# Designing a Minibinder for Shikimate Kinase

The target is a bacterial shikimate kinase, an enzyme in the pathway to aromatic amino acids. The site spans helices, a strand and loops toward its C-terminus.

Target sequence: MKNIVLIGFMGCGKSTTARRLSKIIKKEVVDTDYVIKQRTGLEIKEIFAKYGEEYFRNLEQELRDELATKSDLIISCGGGFANLQDLRKMGFVVFLDLSFYKIANRLKNDTKRPLFDEKAKLLYDKRMPLYNNACDIKVNILNLKARELAKILEIFLGTNITNDVRKAFIKPNANRKAKPIKKDKFKLNPKIKINYQL

Our starting binder has 77 residues and two helices: MLSFKEQLQRLYDIMMKRYGKMEARQERFKRAARSGASSEELLRALRRYEREQRIFQRAMKRFEDYYNEHKGDDDDQ

The two are predicted to dock like this:
């Protein structure tokens, strides 16, 4: 299965959505910020202070290229991951699209979150076109449960059940009204299994 | 009263009609998603696809059950 790649502005619910999807589709979650923190031994703000933003974005680009060689993952990307470039090489990209106001309202009582001020709004507005260009689809998680998102993703990324069903049946005579089906000639392709459940 | 072959052909035709409807719904859903449809529109399209899928699955089961239960009852050889 192609990787599922979640992108969106900070506070849009990427980590929560990734965990919920992982429980439903039974695939490992990779959090890009967590991987970089574990590999460097530093918090993201410490990386910025010691080495600068360009250095951090280079670490992210290396991780992007590494994850592009893997499969069967749910990848939760930091808000500006790899400058939002070439993310489709990692898999099927889902943009979790929430308005700035809705994100701010979700976080208004969370003392551990950055203050959502004018600087945050400017960053949000700068990134929205980049998210839209980077994604394969965009969804609003306030209107869409994780189980429903998993079903949407299954249609794009699951086995081609429609093709499997088509291959499972040996088509009888093309003029179906002229000749009945002979019982010994009709059989299912033994290599194709029909999945009755999503 | 339909013979084994006539009834089997009828069930096959029903099943394949439903397969075609399910396939069309899947393609409509994929187009809507790629065109940036709202989450509400995507959910409606998803539910329409799932309904056709269940209808197809029931038609397929009826065809398979009928074939397996009656495959020795009719001989046109």
């Amino acid at each position: 299965m192609k990787n599922i790649v979640l992108i969106g502005f900070m506070g849009c619910g990427k980590s929560t959505t990734a965990r919920r999807l992982s429980k439903i589709i039974k695939k490992e979650v990779v959090d890009t910020d967590y991987v970089i923190k574990q590999r460097t031994g530093l918090e993201i703000k410490e990386i910025f202070a010691k080495y600068g933003e360009e250095y951090f974005r280079n670490l992210e680009q290396e991780l992007r290229d590494e994850l592009a060689t893997k499969s069967d993952l749910i990848i939760s990307c930091g808000g500006g991951f790899a400058n939002l470039q070439d993310l489709r090489k990692m898999g099927f990209v889902v943009f979790l699209d929430l308005s700035f106001y809705k994100i701010a309202n979700r976080l208004k009582n969370d003392t551990k979150r950055p203050l959502f001020d004018e600087k945050a709004k400017l960053l949000y507005d700068k990134r929205m076109p980049l998210y839209n260009n980077a994604c394969d689809i965009k969804v609003n998680i306030l209107n869409l449960k994780a189980r429903e998102l998993a079903k949407i993703l299954e249609i794009f990324l699951g086995t081609n059940i429609t093709n499997d069903v088509r291959k499972a049946f040996i088509k009888p005579n093309a003029n179906r009204k002229a000749k009945p089906i002979k019982k010994d000639k009709f059989k299912l392709n033994p290599k194709i299994k029909i999945n009755y459940q999503l | 009263m339909l013979s084994f072959k006539e009834q089997l052909q009828r069930l096959y035709d029903i099943m394949m009609k439903r397969y075609g409807k399910m396939e069309a719904r899947q393609e409509r859903f994929k187009r809507a998603a790629r065109s940036g449809a709202s989450s509400e529109e995507l959910l409606r399209a998803l539910r329409r696809y799932e309904r056709e899928q269940r209808i197809f699955q029931r038609a397929m089961k009826r065809f398979e059950d009928y074939y397996n239960e009656h495959k020795g009852d009719d001989d046109d050889q």

Every structure and outcome here is computed, with no affinity measurements behind it. Each mutant edits the incumbent, the best binder so far, and is judged against it.

## 1. E64D

Problem: The binder's Glu64, on helix 2, grazes the target's Leu188. Does E64D improve binding?

Solution: No, predicted binding is worse, and no reliable pose emerges. Such slight contact hardly explains this, though aspartate is a poorer helix former.

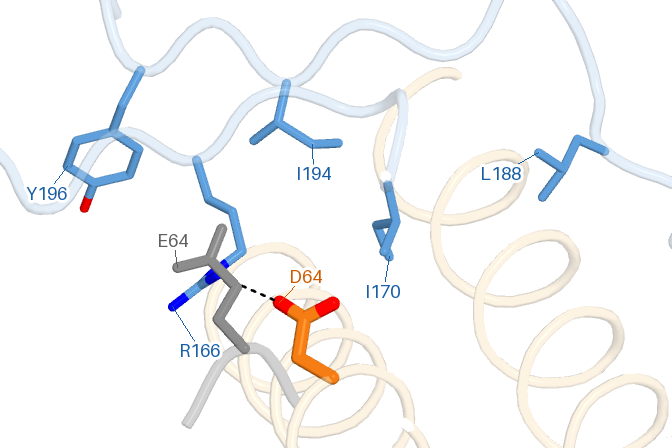
E64D near the target's Leu188 and Tyr196, with the old side chain gray, the new one orange and target residues blue. Throughout, dashed lines are the polar contacts of just the one model drawn; the text counts only contacts that most of the models share.

## 2. M60Y

Problem: On helix 2, Met60 brushes the target's Phe169 and Tyr196. Does M60Y give the target a stronger partner?

Solution: Yes, a stronger one is predicted, and M60Y is kept. The pose shifts, and Tyr60 rests against the target's Phe169 and Ile194. Its ring probably fills this hydrophobic patch better.

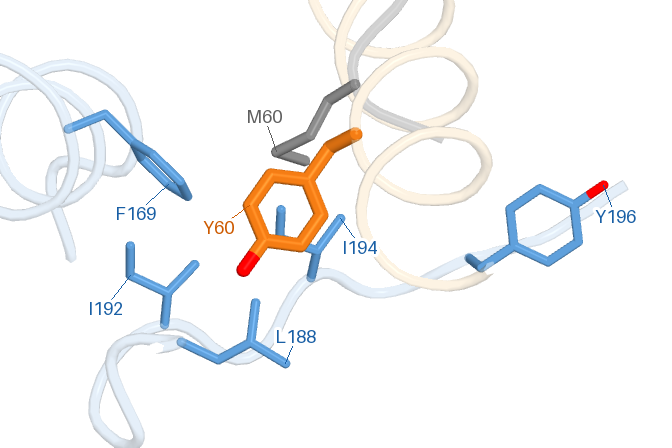
M60Y beside the target's Phe169, Ile194 and Tyr196.

## 3. K5W/E64L

Problem: Lys5, on helix 1, has no steady partner in the incumbent, and Glu64 skims the target's Leu188. Is K5W/E64L better, worse or equivalent?

Solution: Better, by prediction, so both edits stay. Trp5 lies against the target's Ile181, Lys183, Asp184 and Phe186, while Leu64 makes only light contact. The binder's Tyr12 gains a hydrogen bond to the target's Lys179 backbone. Added nonpolar burial may help, but neither edit is tested alone.

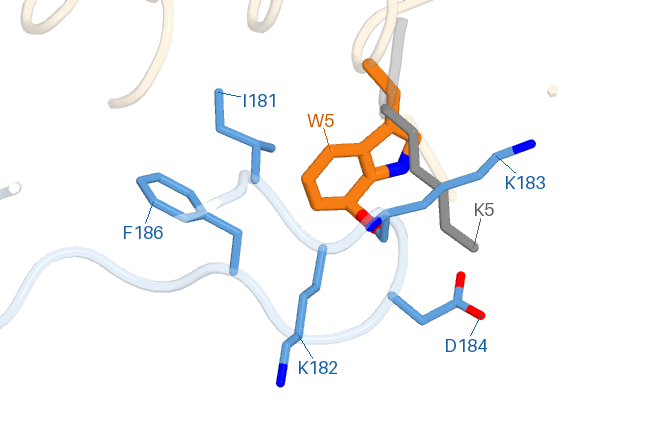
K5W along the target's Ile181, Lys183, Asp184 and Phe186.

## 4. S39A

Problem: Ser39, on helix 2, hydrogen-bonds to the target's Asn140 backbone and touches Asn143. Would S39A compromise the hold?

Solution: Yes, severely in the model. Ala39 only grazes the target's Asn140 and Leu144, and distant helix 1 contacts disappear. The hydroxyl probably anchors this end of the binder.

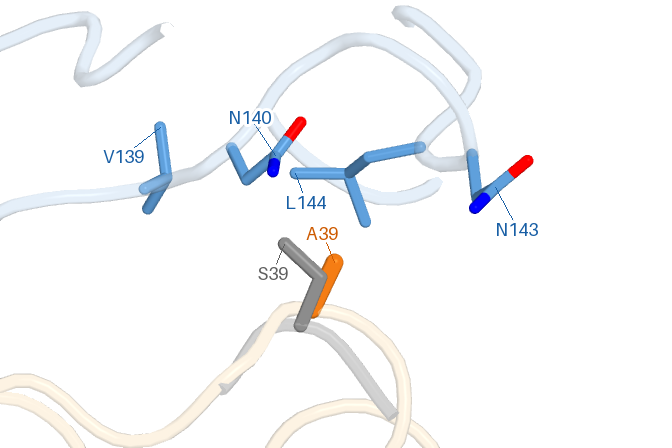
S39A near the target's Asn140, Asn143 and Leu144.

## 5. Q9K/R34K

Problem: On helix 1, Gln9 brushes the target's Ile181 and Arg34 leans on its Phe156. If only improvements qualify, does Q9K/R34K?

Solution: It does not; predicted binding falls sharply. Lys9 meets the target's Pro180 and Lys34 keeps Phe156, but the binder's Leu8, Tyr12 and Met16 lose contacts. Lys9 may sit poorly beside a lysine-rich loop, though either edit could be responsible.

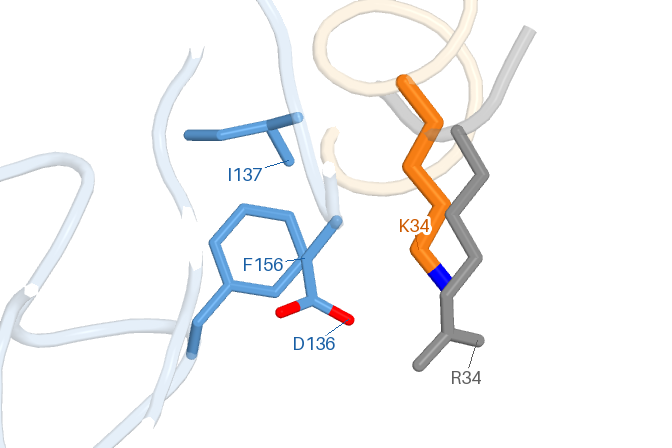
R34K beside the target's Phe156.

## 6. E50S

Problem: Glu50, on helix 2, forms a salt bridge with the target's Lys151. Does E50S improve binding?

Solution: No, computed binding is far worse, with no dependable pose. Short, neutral serine presumably cannot replace the charge pair.

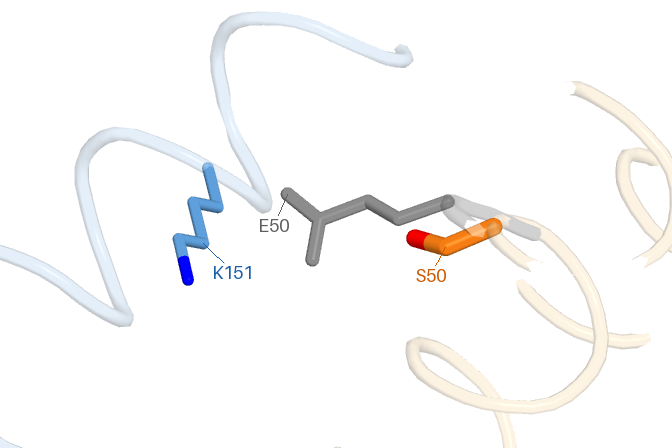
E50S opposite the target's Lys151.

## 7. Y49K/F56W

Problem: On helix 2, Tyr49 contacts the target's Ile155, and Phe56 its Ile161 and Val165. Does Y49K/F56W make a stronger partner?

Solution: No, a much weaker one is predicted. Lys49 scarcely reaches the target's Ile155, while Trp56 keeps both partners. Lost aromatic packing or added bulk could explain it.

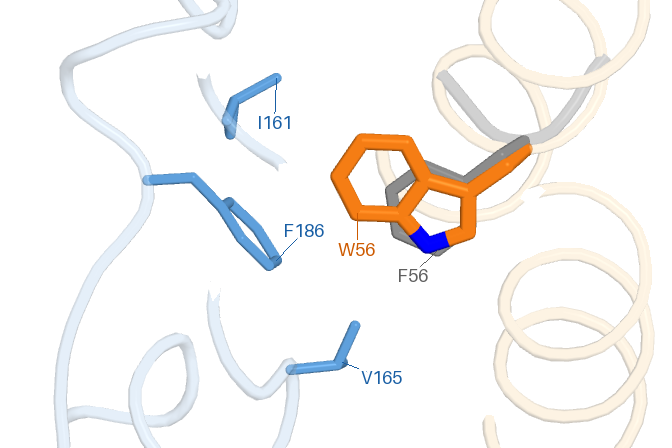
F56W near the target's Ile161 and Val165, with the old binder overlaid on the new pose.

## 8. Y67F

Problem: Tyr67, on helix 2, lies along the target's Phe186, Lys187 and Leu188, hydrogen-bonding to the Leu188 backbone. Is Y67F better, worse or equivalent?

Solution: Roughly equivalent in the model, so the incumbent stands. Phe67 loses the bond but keeps the target's Phe186 and Leu188, suggesting that the ring matters more than the hydroxyl.

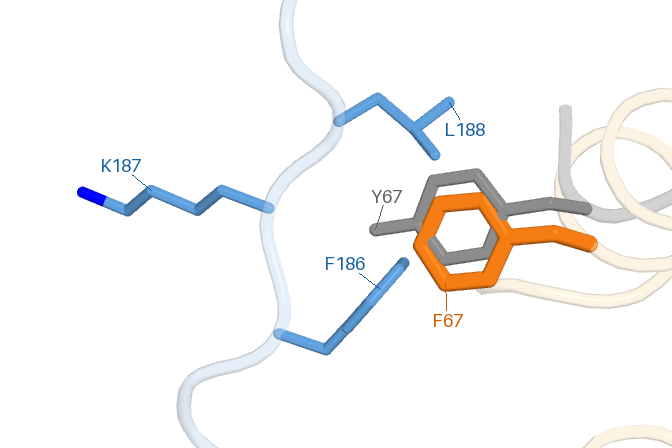
Y67F against the target's Phe186, Lys187 and Leu188.

## 9. Y67W

Problem: Would Y67W, enlarging that ring against the target's Phe186 to Leu188, compromise the hold?

Solution: Unlikely; the predicted hold is about the same, and Tyr67 stays. Trp67 also keeps the target's Phe186 and Leu188 without the hydrogen bond, so aromatic size seems flexible here.

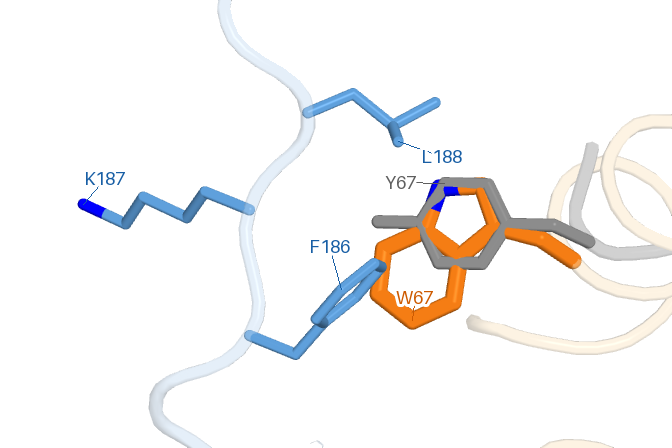
Y67W against the target's Phe186, Lys187 and Leu188.

## 10. E50R/D74M

Problem: Glu50 pairs with the target's Lys151, while Asp74, late in helix 2, has no steady partner. Does E50R/D74M qualify as an improvement?

Solution: It does not; modelled binding drops steeply. Arg50 merely skims the target's Lys151, Glu154 and Ile155, and Met74 stays unengaged. Losing the salt bridge is the likely cause, as with E50S.

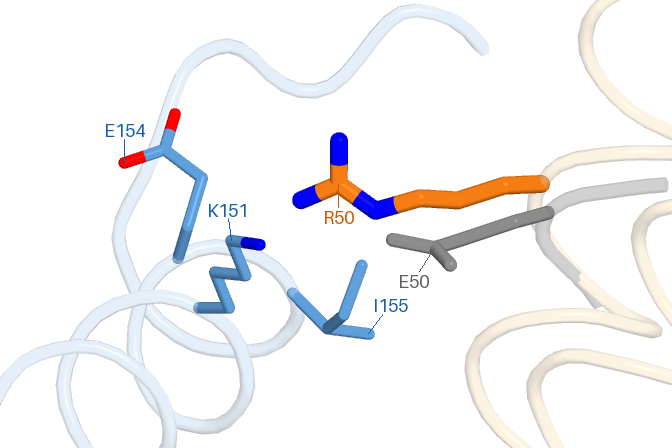
E50R near the target's Lys151, Glu154 and Ile155.

## 11. Y19S/Q57E

Problem: Tyr19, on helix 1, contacts the target's Thr162, Val165 and Ile170, and hydrogen-bonds to the Thr162 backbone. Gln57, on helix 2, touches the target's Ile161 and Leu198 and bonds to its Tyr196 backbone. Does Y19S/Q57E improve binding?

Solution: No, predicted binding is worse. Ser19 has only a hydrogen bond to the target's Thr162, and Glu57 moves to its Ile194. Lost packing at either position may contribute.

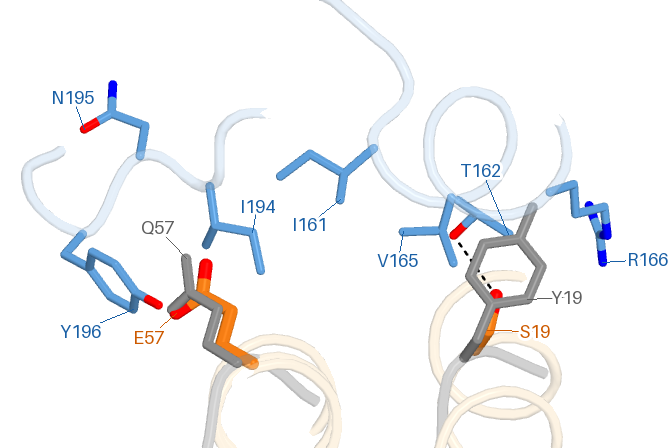
Y19S/Q57E around the target's Thr162, Val165, Ile194 and Tyr196.

## 12. M15L/E50A

Problem: Met15, on helix 1, rests on the target's Phe169, and Glu50 pairs with its Lys151. Does M15L/E50A make a stronger partner?

Solution: No, a far weaker one is predicted. Neither new residue makes steady contact. The missing salt bridge could account for this, leaving Leu15's effect unknown.

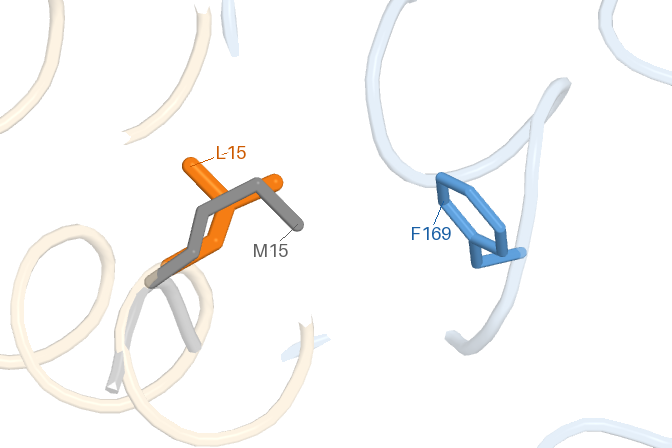
M15L near the target's Phe169.

## 13. L46K

Problem: Leu46, on helix 2, lies against the target's Lys151. Is L46K better, worse or equivalent?

Solution: Much worse, by prediction, with no trustworthy pose. Leucine probably covers the hydrocarbon stem of the target's lysine, where another positive charge would be repelled.

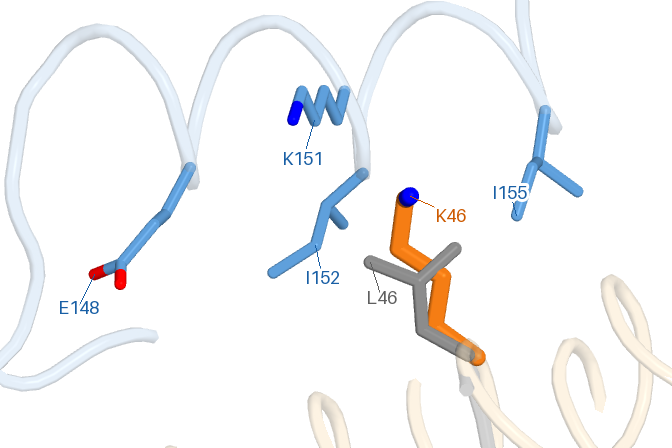
L46K near the target's Glu148 and Lys151.

## 14. F29L

Problem: Phe29, on helix 1, presses on the target's Ile152 and Ile155. Would F29L compromise the hold?

Solution: Unlikely; the predicted hold tightens greatly, and F29L is kept. Leu29 retains both partners. The binder's Leu46 now reaches the target's Glu148, and its Tyr49 hydrogen-bonds to the target's Asn160. The smaller side chain may let the helices seat better.

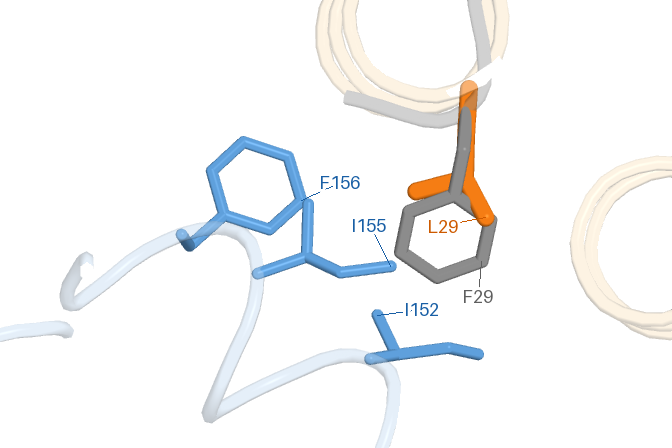
F29L beside the target's Ile152, Ile155 and Phe156.

## 15. E23S/R34W

Problem: On helix 1, Glu23 touches the target's Thr162 and Arg34 its Phe156. Does E23S/R34W qualify as an improvement?

Solution: It does not; predicted binding falls sharply. Ser23 only grazes the target's Thr162 and Arg176, while Trp34 keeps Phe156 and adds Asp136. The binder's Tyr12 and Met16 lose contacts, but the cause is unclear.

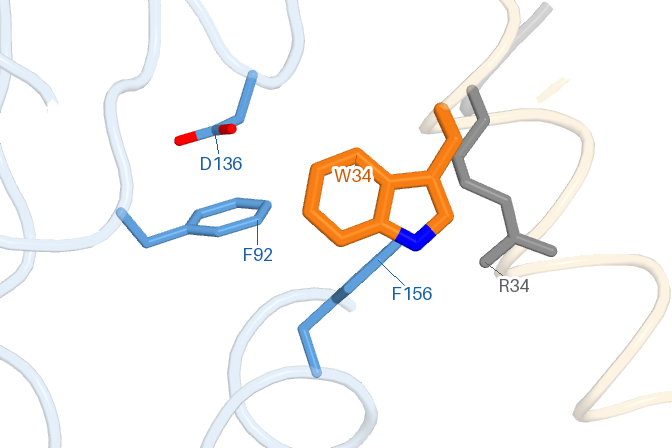
R34W near the target's Asp136 and Phe156.

## What the target wants

The best design, K5W/F29L/M60Y/E64L, is predicted to bind far better than the start, with a confidently modelled interface: MLSFWEQLQRLYDIMMKRYGKMEARQERLKRAARSGASSEELLRALRRYEREQRIFQRAYKRFLDYYNEHKGDDDDQ

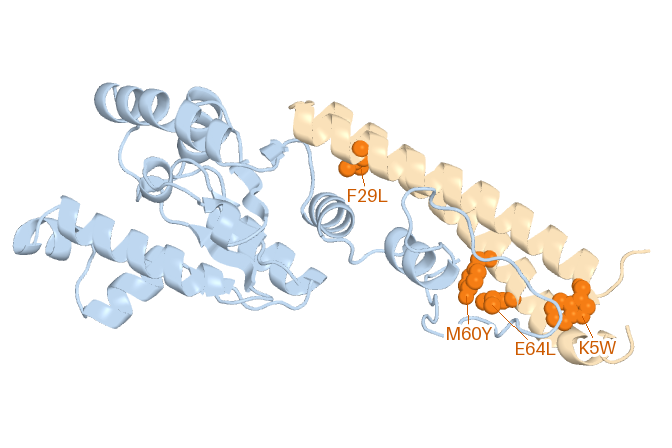
The final complex, with the target pale blue, the binder pale orange and changed side chains as orange spheres.

The predictions favor a long hydrophobic face with polar anchors. The binder does best with Leu29 against the target's Ile152 and Ile155, Tyr60 against Phe169 and Ile194, and Leu46 against Lys151. Any of the three aromatics tried serves at binder position 67. Trp5 and Leu64 are favored as a pair, and large helix 1 residues such as Tyr12, Met16 and Tyr19 cover the target's surface around Phe169 and Ile170.

The favored anchors are the binder's Ser39 hydroxyl, bonded to the target's Asn140 backbone, and its Glu50 carboxylate, paired with the target's Lys151. The predictions argue against removing either, placing positive charge opposite that lysine, or using aspartate at binder position 64. Mutants changing the binder's Tyr19, Arg34, Tyr49 or Phe56 also fare worse, but only in paired edits, so those cautions are less certain.